# A nanobody against a DUF4399 domain-containing protein

This site on a DUF4399 domain-containing protein from an Acidobacteriota bacterium sets hydrophobic strand residues among acidic loops. A binder must cover the nonpolar surface while leaving nearby carboxylates and backbone groups with hydrogen-bond partners or access to water. All structures and binding effects described here are computed predictions, not measurements.

Target sequence: MAGLVLVPALAVFGCGGGGGGMEAEPEMADEPMEEEAPAPTGPPRVFFVAPLDGDQISSDHDVEVEFGAENYMISAIPEGFDPEADEPRADMGHYHLGVDTGCLPAGEIIPEGQGWVHFGDGSNVFTLQVEPAAYELTVQIGDDLHRTQEGLCETISIEVADGI

Starting nanobody: EVQLVESGGGLVQAGGSLRLFCAASGFIFSLVDMAWLRQAPGKRREWVALITSGGITDYADSVKDRFTISRDNAKNTVSLQMNSLKPEDTAIYFCARQITPRAYLWGQGTQVTVSS

The two are predicted to dock like this:
């Protein structure tokens, strides 16, 4: 496993008697390299692993929710991310759950509240506590600023009922 | 990770007062609606009080004018001041984040016992 990437900086120093130039030292990472991920194949998508569209769930239990993604990197918001100063990272984001909401258009900021729960820690599981009723559940990806992406949303319908 | 931690419960004589507290974390507290629910022995969990992100309050009829919900967005806390307590107020009280009118996330609860 000799695949090498990741010299994060190259520095070269000149030893000079009078000029002063800027120089940088080469840096070599001595750590083992992580294996490179295969190139993405196919369109990115996000979906519910559970519940499934049309599921009927007993009101005796909370609703166990699990999200999944294909061809898209799920990653927690970096510690210390400054939404006023930092740019969101490209090609990665995190899950958002909408309860009785539909998919938001691309480029919108997913609200905190108004039926939305943010999974900015990168988690993909959630226990939802609801009264008996029919619900629409939405999973949607937002970047580090909670901004939606084209095509990264799914809405399902479920029923939570007494006596089943 | 969303967390709601209640405190301030205990035993109190009828006519007395208690103040419950809820510490919230894992979301932008100032942007969400918060509530208190309660569950008395042998009864279903019932809604008690709501405070919106904008500070608008609402109460169940059984507690109106005796209970006051408030929030402190600087400390990420919700409080419930309970005055003129009655034995029928005996319950486990739950702090909750309202996701929708029918969907909540609530904490583990704190016991309030009102003796006659």
């Amino acid at each position: 496993m000799a695949g090498l990437v990741l010299v994060p900086a190259l520095a070269v120093f000149g030893c000079g008697g009078g000029g002063g130039g800027m120089e940088a030292e080469p840096e070599m990472a001595d750590e083992p390299m992580e294996e490179e991920a295969p190139a993405p194949t196919g369109p990115p998508r996000v979906f519910f692993v559970a519940p499934l569209d049309g599921d009927q769930i007993s009101s005796d239990h909370d609703v166990e929710v699990e999200f999944g993604a294909e061809n898209y990197m799920i990653s927690a918001i970096p510690e210390g991310f400054d939404p006023e100063a930092d740019e969101p990272r490209a090609d990665m984001g995190h899950y958002h759950l909408g309860v009785d909401t539909g998919c938001l258009p691309a480029g919108e900021i997913i609200p905190e509240g108004q039926g939305w729960v943010h999974f900015g820690d990168g988690s993909n599981v959630f226990t939802l506590q609801v009264e008996p009723a029919a619900y629409e559940l939405t999973v949607q990806i937002g970047d580090d600023l909670h901004r939606t992406q084209e095509g990264l949303c799914e809405t399902i319908s479920i029923e939570v009922a007494d006596g089943i | 990770e969303v967390q709601l931690v209640e405190s301030g419960g205990g035993l109190v004589q009828a006519g007395g007062s208690l103040r419950l507290f809820c510490a919230a974390s894992g979301f932008i507290f100032s942007l969400v609606d918060m509530a208190w629910l309660r569950q008395a022995p042998g009864k279903r969990r019932e809604w008690v009080a709501l405070i919106t992100s904008g500070g608008i309050t609402d109460y169940a009829d059984s507690v109106k004018d005796r209970f006051t919900i408030s929030r402190d967005n600087a400390k990420n806390t919700v409080s419930l001041q309970m005055n003129s307590l009655k034995p029928e107020d005996t319950a486990i009280y739950f702090c909750a984040r309202q996701i929708t009118p029918r969907a909540y996330l609530w904490g583990q609860g704190t016991q309030v016992t009102v003796s006659s």

Numbering is sequential along each chain and follows no antibody scheme. In the binder's CDR3 loop, Arg97, Ile99, Arg102 and Tyr104 hydrogen-bond to the target backbone, while Ile28 and Leu31 of CDR1 rest against target Glu112. Each trial is compared with the reference, the best design so far, which is initially the starting nanobody.

## 1. F27W + P101K + Y104W

This variant scores about level with the reference, which stays in place. Binder Trp104 keeps the backbone hydrogen bond to target Gln129, Trp27 grazes target Glu112 as phenylalanine does, and Lys101 finds no steady partner. Elsewhere, a salt bridge forms to target Asp62, while one to Glu112 and a hydrogen bond to Asp121 disappear.

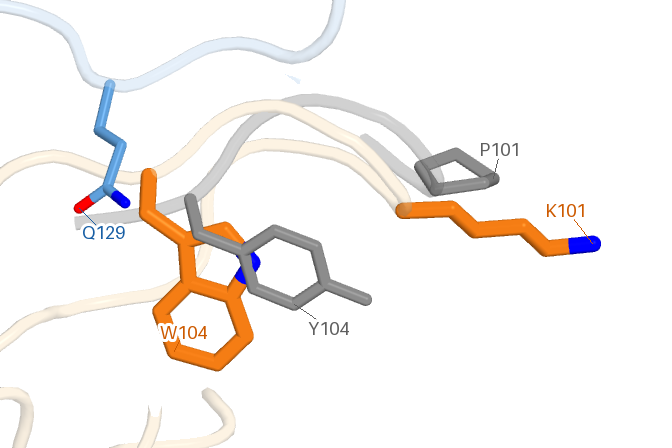
Y104W and P101K are shown with target Gln129, with old side chains gray, new ones orange and the target blue. Only one of the repeated predictions is pictured each time, with dashes for its possible hydrogen bonds; the discussion ignores those that don't recur across predictions.

## 2. T100I + Y104T

The pair scores far below the reference. Binder Thr100 originally lies against target Val99, and Tyr104 pairs with the backbone of target Gln129. The variant cannot be placed reliably, so added bulk at 100 and the missing ring at 104 are only possible causes.

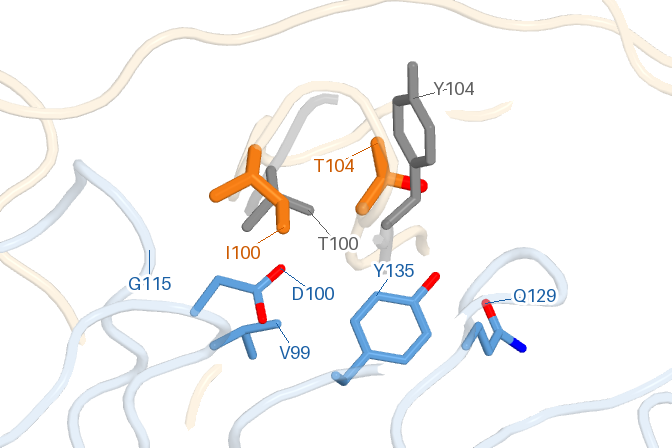
T100I and Y104T appear with target Val99, Asp100, Gly115, Gln129 and Tyr135.

## 3. R102N + A103Y + L105T

A much weaker binder is expected. Binder Arg102 forms a salt bridge with target Asp100 and lies along Glu131, Ala133 and Tyr135, a reach that short, neutral asparagine lacks. Tyrosine may also crowd the space around binder Ala103, whereas Leu105 has no steady contact to lose. No dependable pose emerges to test these ideas.

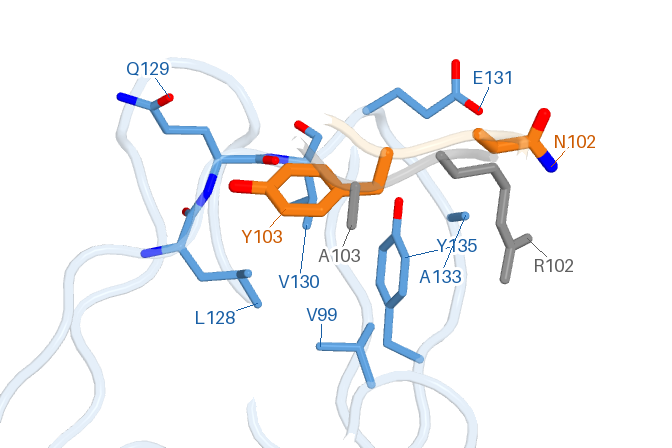
R102N and A103Y are laid onto the earlier design's pose, near target Val99, Gln129, Glu131 and Tyr135.

## 4. I99F + R102H

These substitutions score far below the reference. Binder Ile99 fits against target Val99, Gly115 and Val117, where a rigid phenyl ring may be too large. Histidine at 102 is shorter than arginine and mostly uncharged. Either could explain why the variant has no well-defined placement.

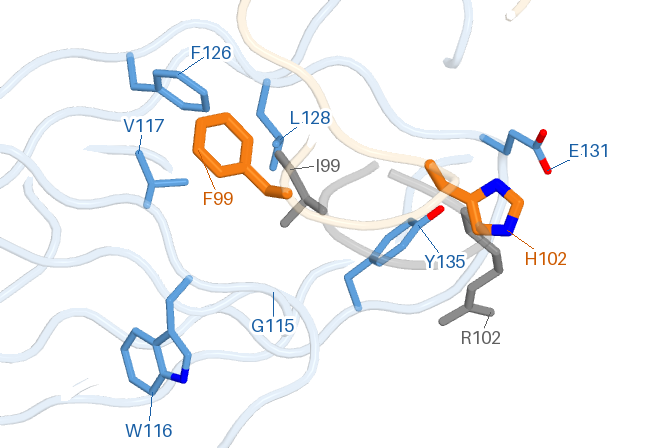
I99F and R102H are drawn with target Gly115, Val117, Phe126, Glu131 and Tyr135.

## 5. L31Y + V32R

This CDR1 variant is expected to be a far weaker binder. Binder Leu31 leans on target Glu112, and Val32 only brushes Glu112 and Gly113. Arginine might seem suited to an acidic loop, but the modelled complex becomes uncertain, perhaps because the larger side chains do not fit.

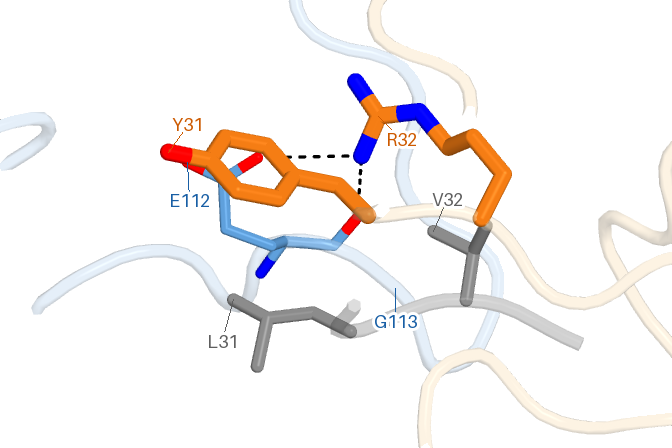
V32R and L31Y are shown beside target Glu112 and Gly113.

## 6. R97N + T100S + A103T

The result scores far below the reference. Asparagine cannot reproduce binder Arg97's salt bridge to target Glu112 and may not reach the Trp116 backbone. The other substitutions remove a methyl group beside target Val99 and add a branch near Gln129 and Val130. With no trustworthy pose, their contributions remain unresolved.

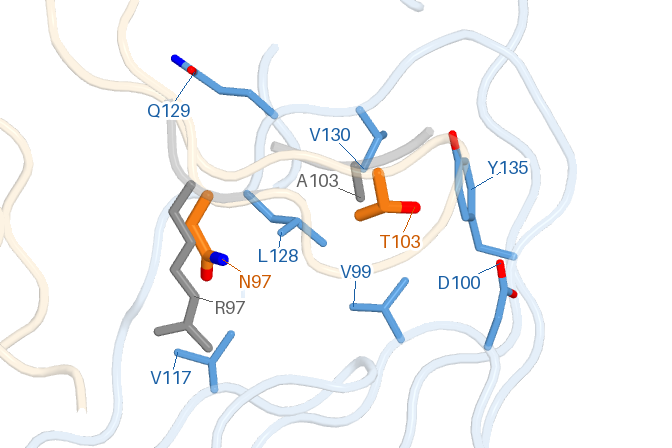
A103T and R97N appear with target Val99, Val117, Leu128, Gln129 and Val130.

## 7. L31N + T100L + A103V

Together these are expected to give a much weaker binder. Asparagine replaces a nonpolar contact with target Glu112, while binder positions 100 and 103 both grow near target Val99. Crowding there is plausible, although the variant's position is too uncertain to show it.

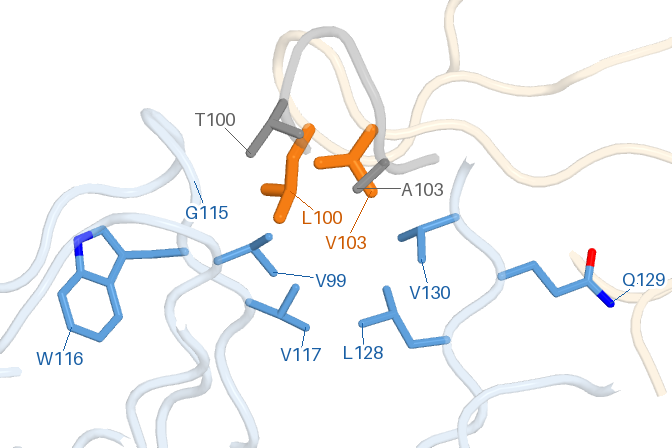
T100L and A103V are drawn among target Val99, Gly115, Val117, Leu128 and Val130.

## 8. F27I + R97T

The variant scores far below the reference. Binder Phe27 makes only glancing contact with target Glu112, whereas Arg97 bonds to both Glu112 and Trp116. Losing the long, charged side chain is the likelier cause, but the substitutions are not separated and no reliable complex is predicted.

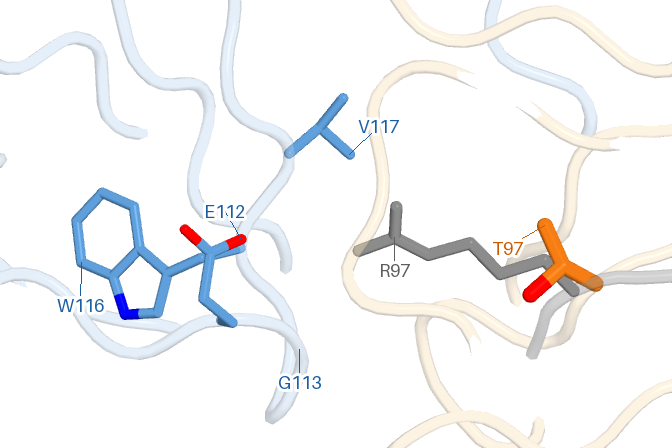
R97T is shown with target Glu112, Gly113, Trp116 and Val117.

## 9. I99Y + Y104M

A far weaker binder is expected from this pair. Tyrosine puts a large ring with a polar tip where isoleucine meets target Val99 and Val117. Methionine could in principle keep the backbone bond to target Gln129, but the pose is too doubtful to tell.

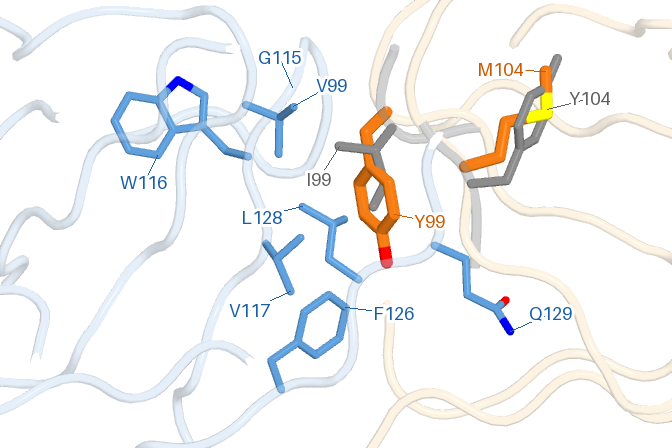
I99Y and Y104M appear with target Val99, Gly115, Val117, Phe126 and Gln129.

## 10. L31N + R97I + T100Y

This combination scores far below the reference. Isoleucine offers neither the charge nor the side-chain donors that binder Arg97 presents to target Glu112 and Trp116. Asn31 alters another contact with Glu112, and Tyr100 adds bulk beside target Val99. The variant lacks a convincing placement, so any of them may contribute.

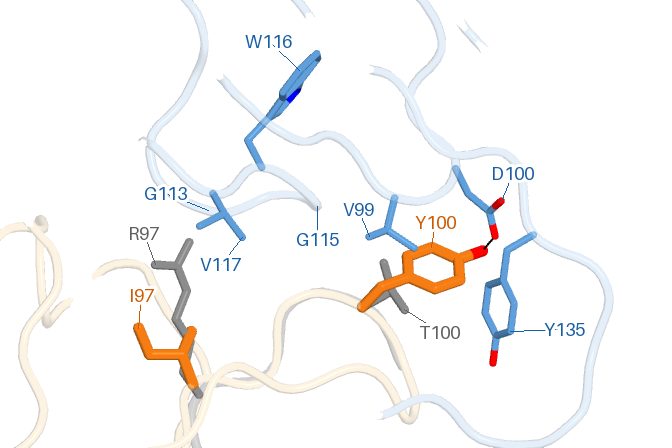
T100Y and R97I are drawn with target Val99, Asp100, Gly115, Trp116 and Val117.

## 11. I28T + L31E + R102K

This variant is expected to be a stronger binder and becomes the reference. Binder Thr28 and Glu31 both stay against target Glu112, and Thr28 adds a backbone hydrogen bond to it. Lys102 gives up the salt bridge to target Asp100 and the contacts with Ala133 and Ala134, but keeps its backbone bonds and packing with Glu131 and Tyr135.

Elsewhere, binder Arg97 gains a bond to the backbone of target Glu112, and binder Arg45 pairs with target Asp62. Better seating around Glu112 may explain the gain, though no single substitution can be credited.

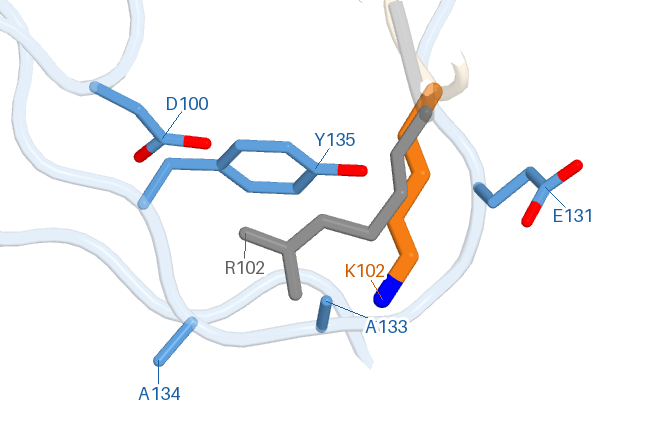
R102K is shown with target Asp100, Glu131, Ala133, Ala134 and Tyr135.

## 12. F27K + E31N

The pair scores below the new reference and is dropped. Binder Lys27 forms a salt bridge with target Glu112, and Asn31 still touches that residue. However, binder Thr28 loses its packing there, and Arg97 loses its bond to the Glu112 backbone. The new charge pair apparently does not repay those losses.

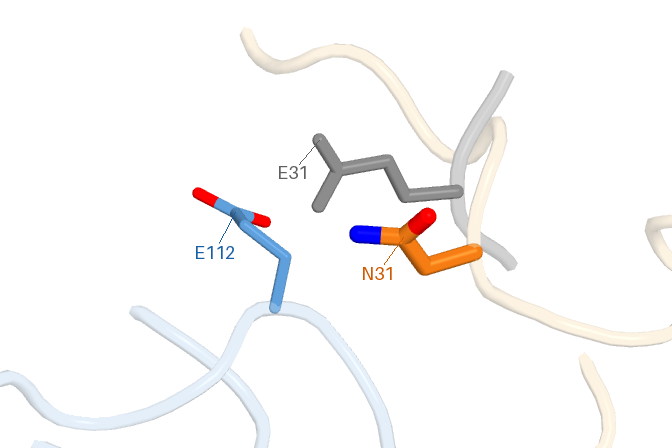
E31N is drawn beside target Glu112.

## 13. I56S + L105F

The design scores above the reference, and both substitutions are carried forward. Binder Leu105 by now touches target Phe126, and phenylalanine keeps that contact with a broader, aromatic surface. Position 56 in CDR2 has no steady target contact before or after, which makes Phe105 the likelier contributor without proving it. The salt bridge from binder Arg45 to target Asp62 is lost.

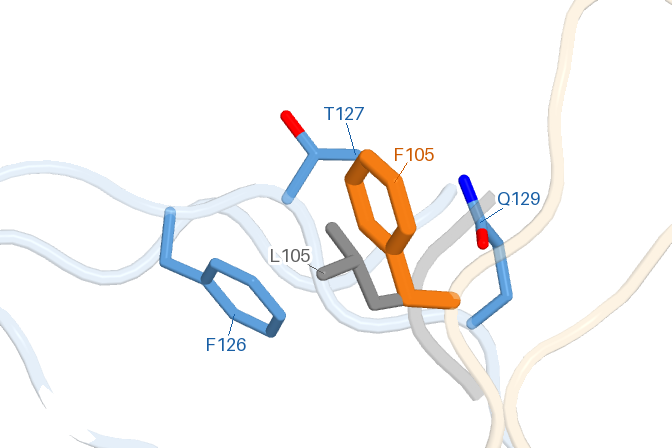
L105F appears with target Phe126, Thr127 and Gln129.

## 14. A103L + Y104Q

This variant is expected to be a much weaker binder. Binder Ala103 lightly touches target Val99, Leu128, Gln129 and Val130, yet light contact need not mean spare room. Leucine may disrupt the neighbouring backbone pairing, or the ring at 104 may be missed. The uncertain pose cannot distinguish these explanations.

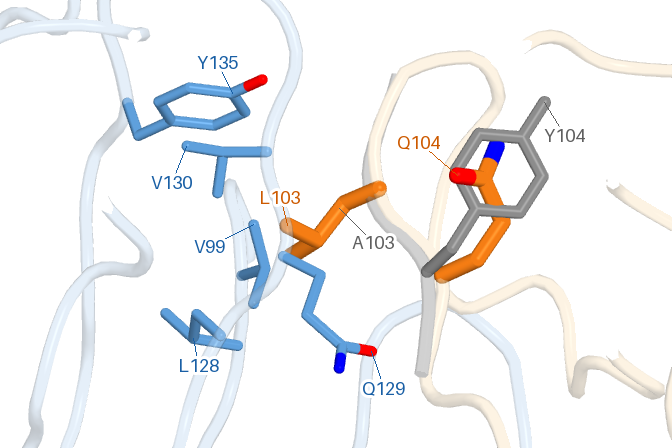
A103L and Y104Q are shown with target Val99, Leu128, Gln129, Val130 and Tyr135.

## 15. T100S + K102R + F105L

These substitutions score below the reference. Binder Ser100 still meets target Val99, and Leu105 still meets target Phe126. Arg102 regains contact with target Ala133 but not the Asp100 salt bridge, and binder Glu1 trades its hydrogen bond to target Asp121 for packing. These small shifts do not clearly explain the decline.

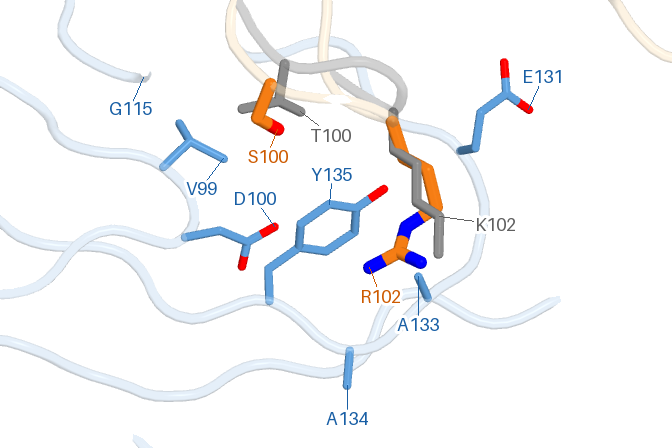
K102R and T100S are drawn with target Val99, Asp100, Glu131, Ala133 and Tyr135.

## 16. R97K + I99V + T100S

A far weaker binder is expected, although each substitution is conservative. Binder Arg97 bonds to the backbones of target Glu112 and Trp116, which lysine's single amino group may not span. Valine shortens a side chain that reaches target Val99, Gly115, Val117 and Phe126, and serine trims its neighbour. No reliable pose shows which matters most.

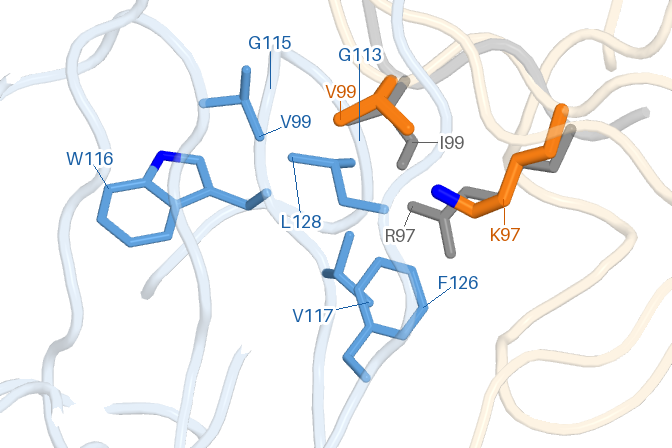
I99V and R97K appear with target Val99, Gly115, Trp116, Val117 and Phe126.

## 17. T28V + T100G

The pair scores above the reference and is kept. Binder Val28 rests against target Glu112 as threonine does, while Gly100 gives up the contact with target Val99. Binder Tyr104 gains a hydrogen bond and packing with target Glu131. Glycine may let CDR3 settle differently, but its effect is not separated from that of Val28.

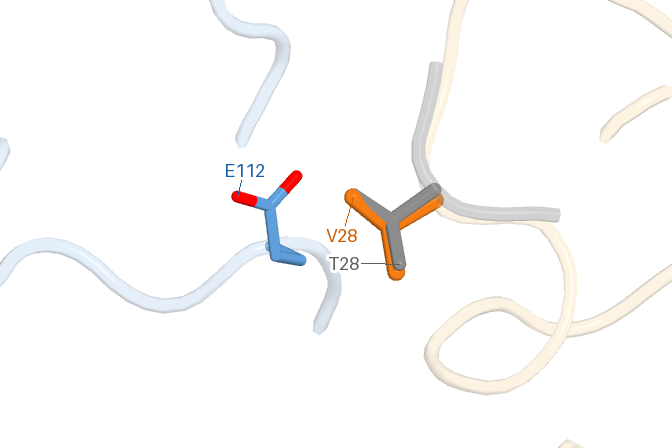
T28V is shown beside target Glu112.

## The resulting design

The best design comes from trial 17 and carries I28V + L31E + I56S + T100G + R102K + L105F relative to the start. It is expected to be a far stronger binder than the starting nanobody, and its interface is predicted with confidence.

Final sequence: EVQLVESGGGLVQAGGSLRLFCAASGFVFSEVDMAWLRQAPGKRREWVALITSGGSTDYADSVKDRFTISRDNAKNTVSLQMNSLKPEDTAIYFCARQIGPKAYFWGQGTQVTVSS

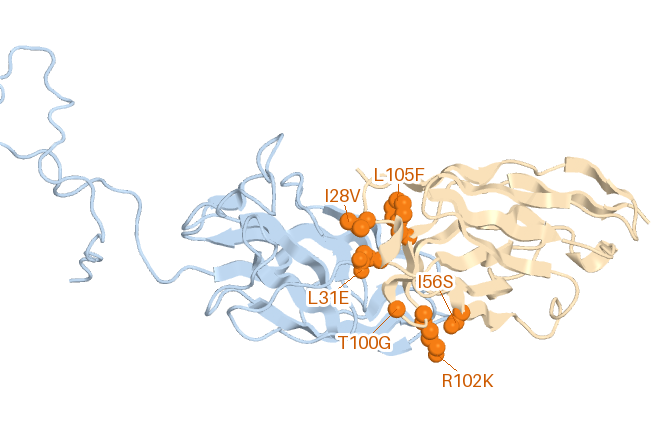
The whole final complex shows the target in pale blue and the binder in pale orange, with side chains that differ from the start as orange spheres.

## What this target wants from a binder

The predictions favor a CDR3 that bonds to the target backbone and covers the adjacent hydrophobic surface. Binder Arg97 supplies long-reaching donors for the backbones of target Glu112 and Trp116, while Ile99 supplies a branched aliphatic group for target Val99, Val117 and Phe126. Every variant replacing either scores far below its reference, though always with other substitutions present.

Further along the binder, the favored pattern is glycine at 100, lysine at 102 against target Glu131 and Tyr135, and alanine at 103. Aromatic residues follow, with Tyr104 at target Gln129 and Glu131, Phe105 on target Phe126, and framework Trp106 on Gln129. In CDR1, Val28 and Glu31 lie against target Glu112, and framework Arg44 forms a salt bridge with target Asp162.

The predictions argue against larger side chains at binder positions 100 and 103, rings at 99 and nonaromatic residues at 104, with the caution that all come from combined substitutions. They also give little support to adding positive charge simply because the site is acidic. Salt bridges come and go among the improved designs, while backbone pairing with target Gly115, Gln129 and Glu131 persists.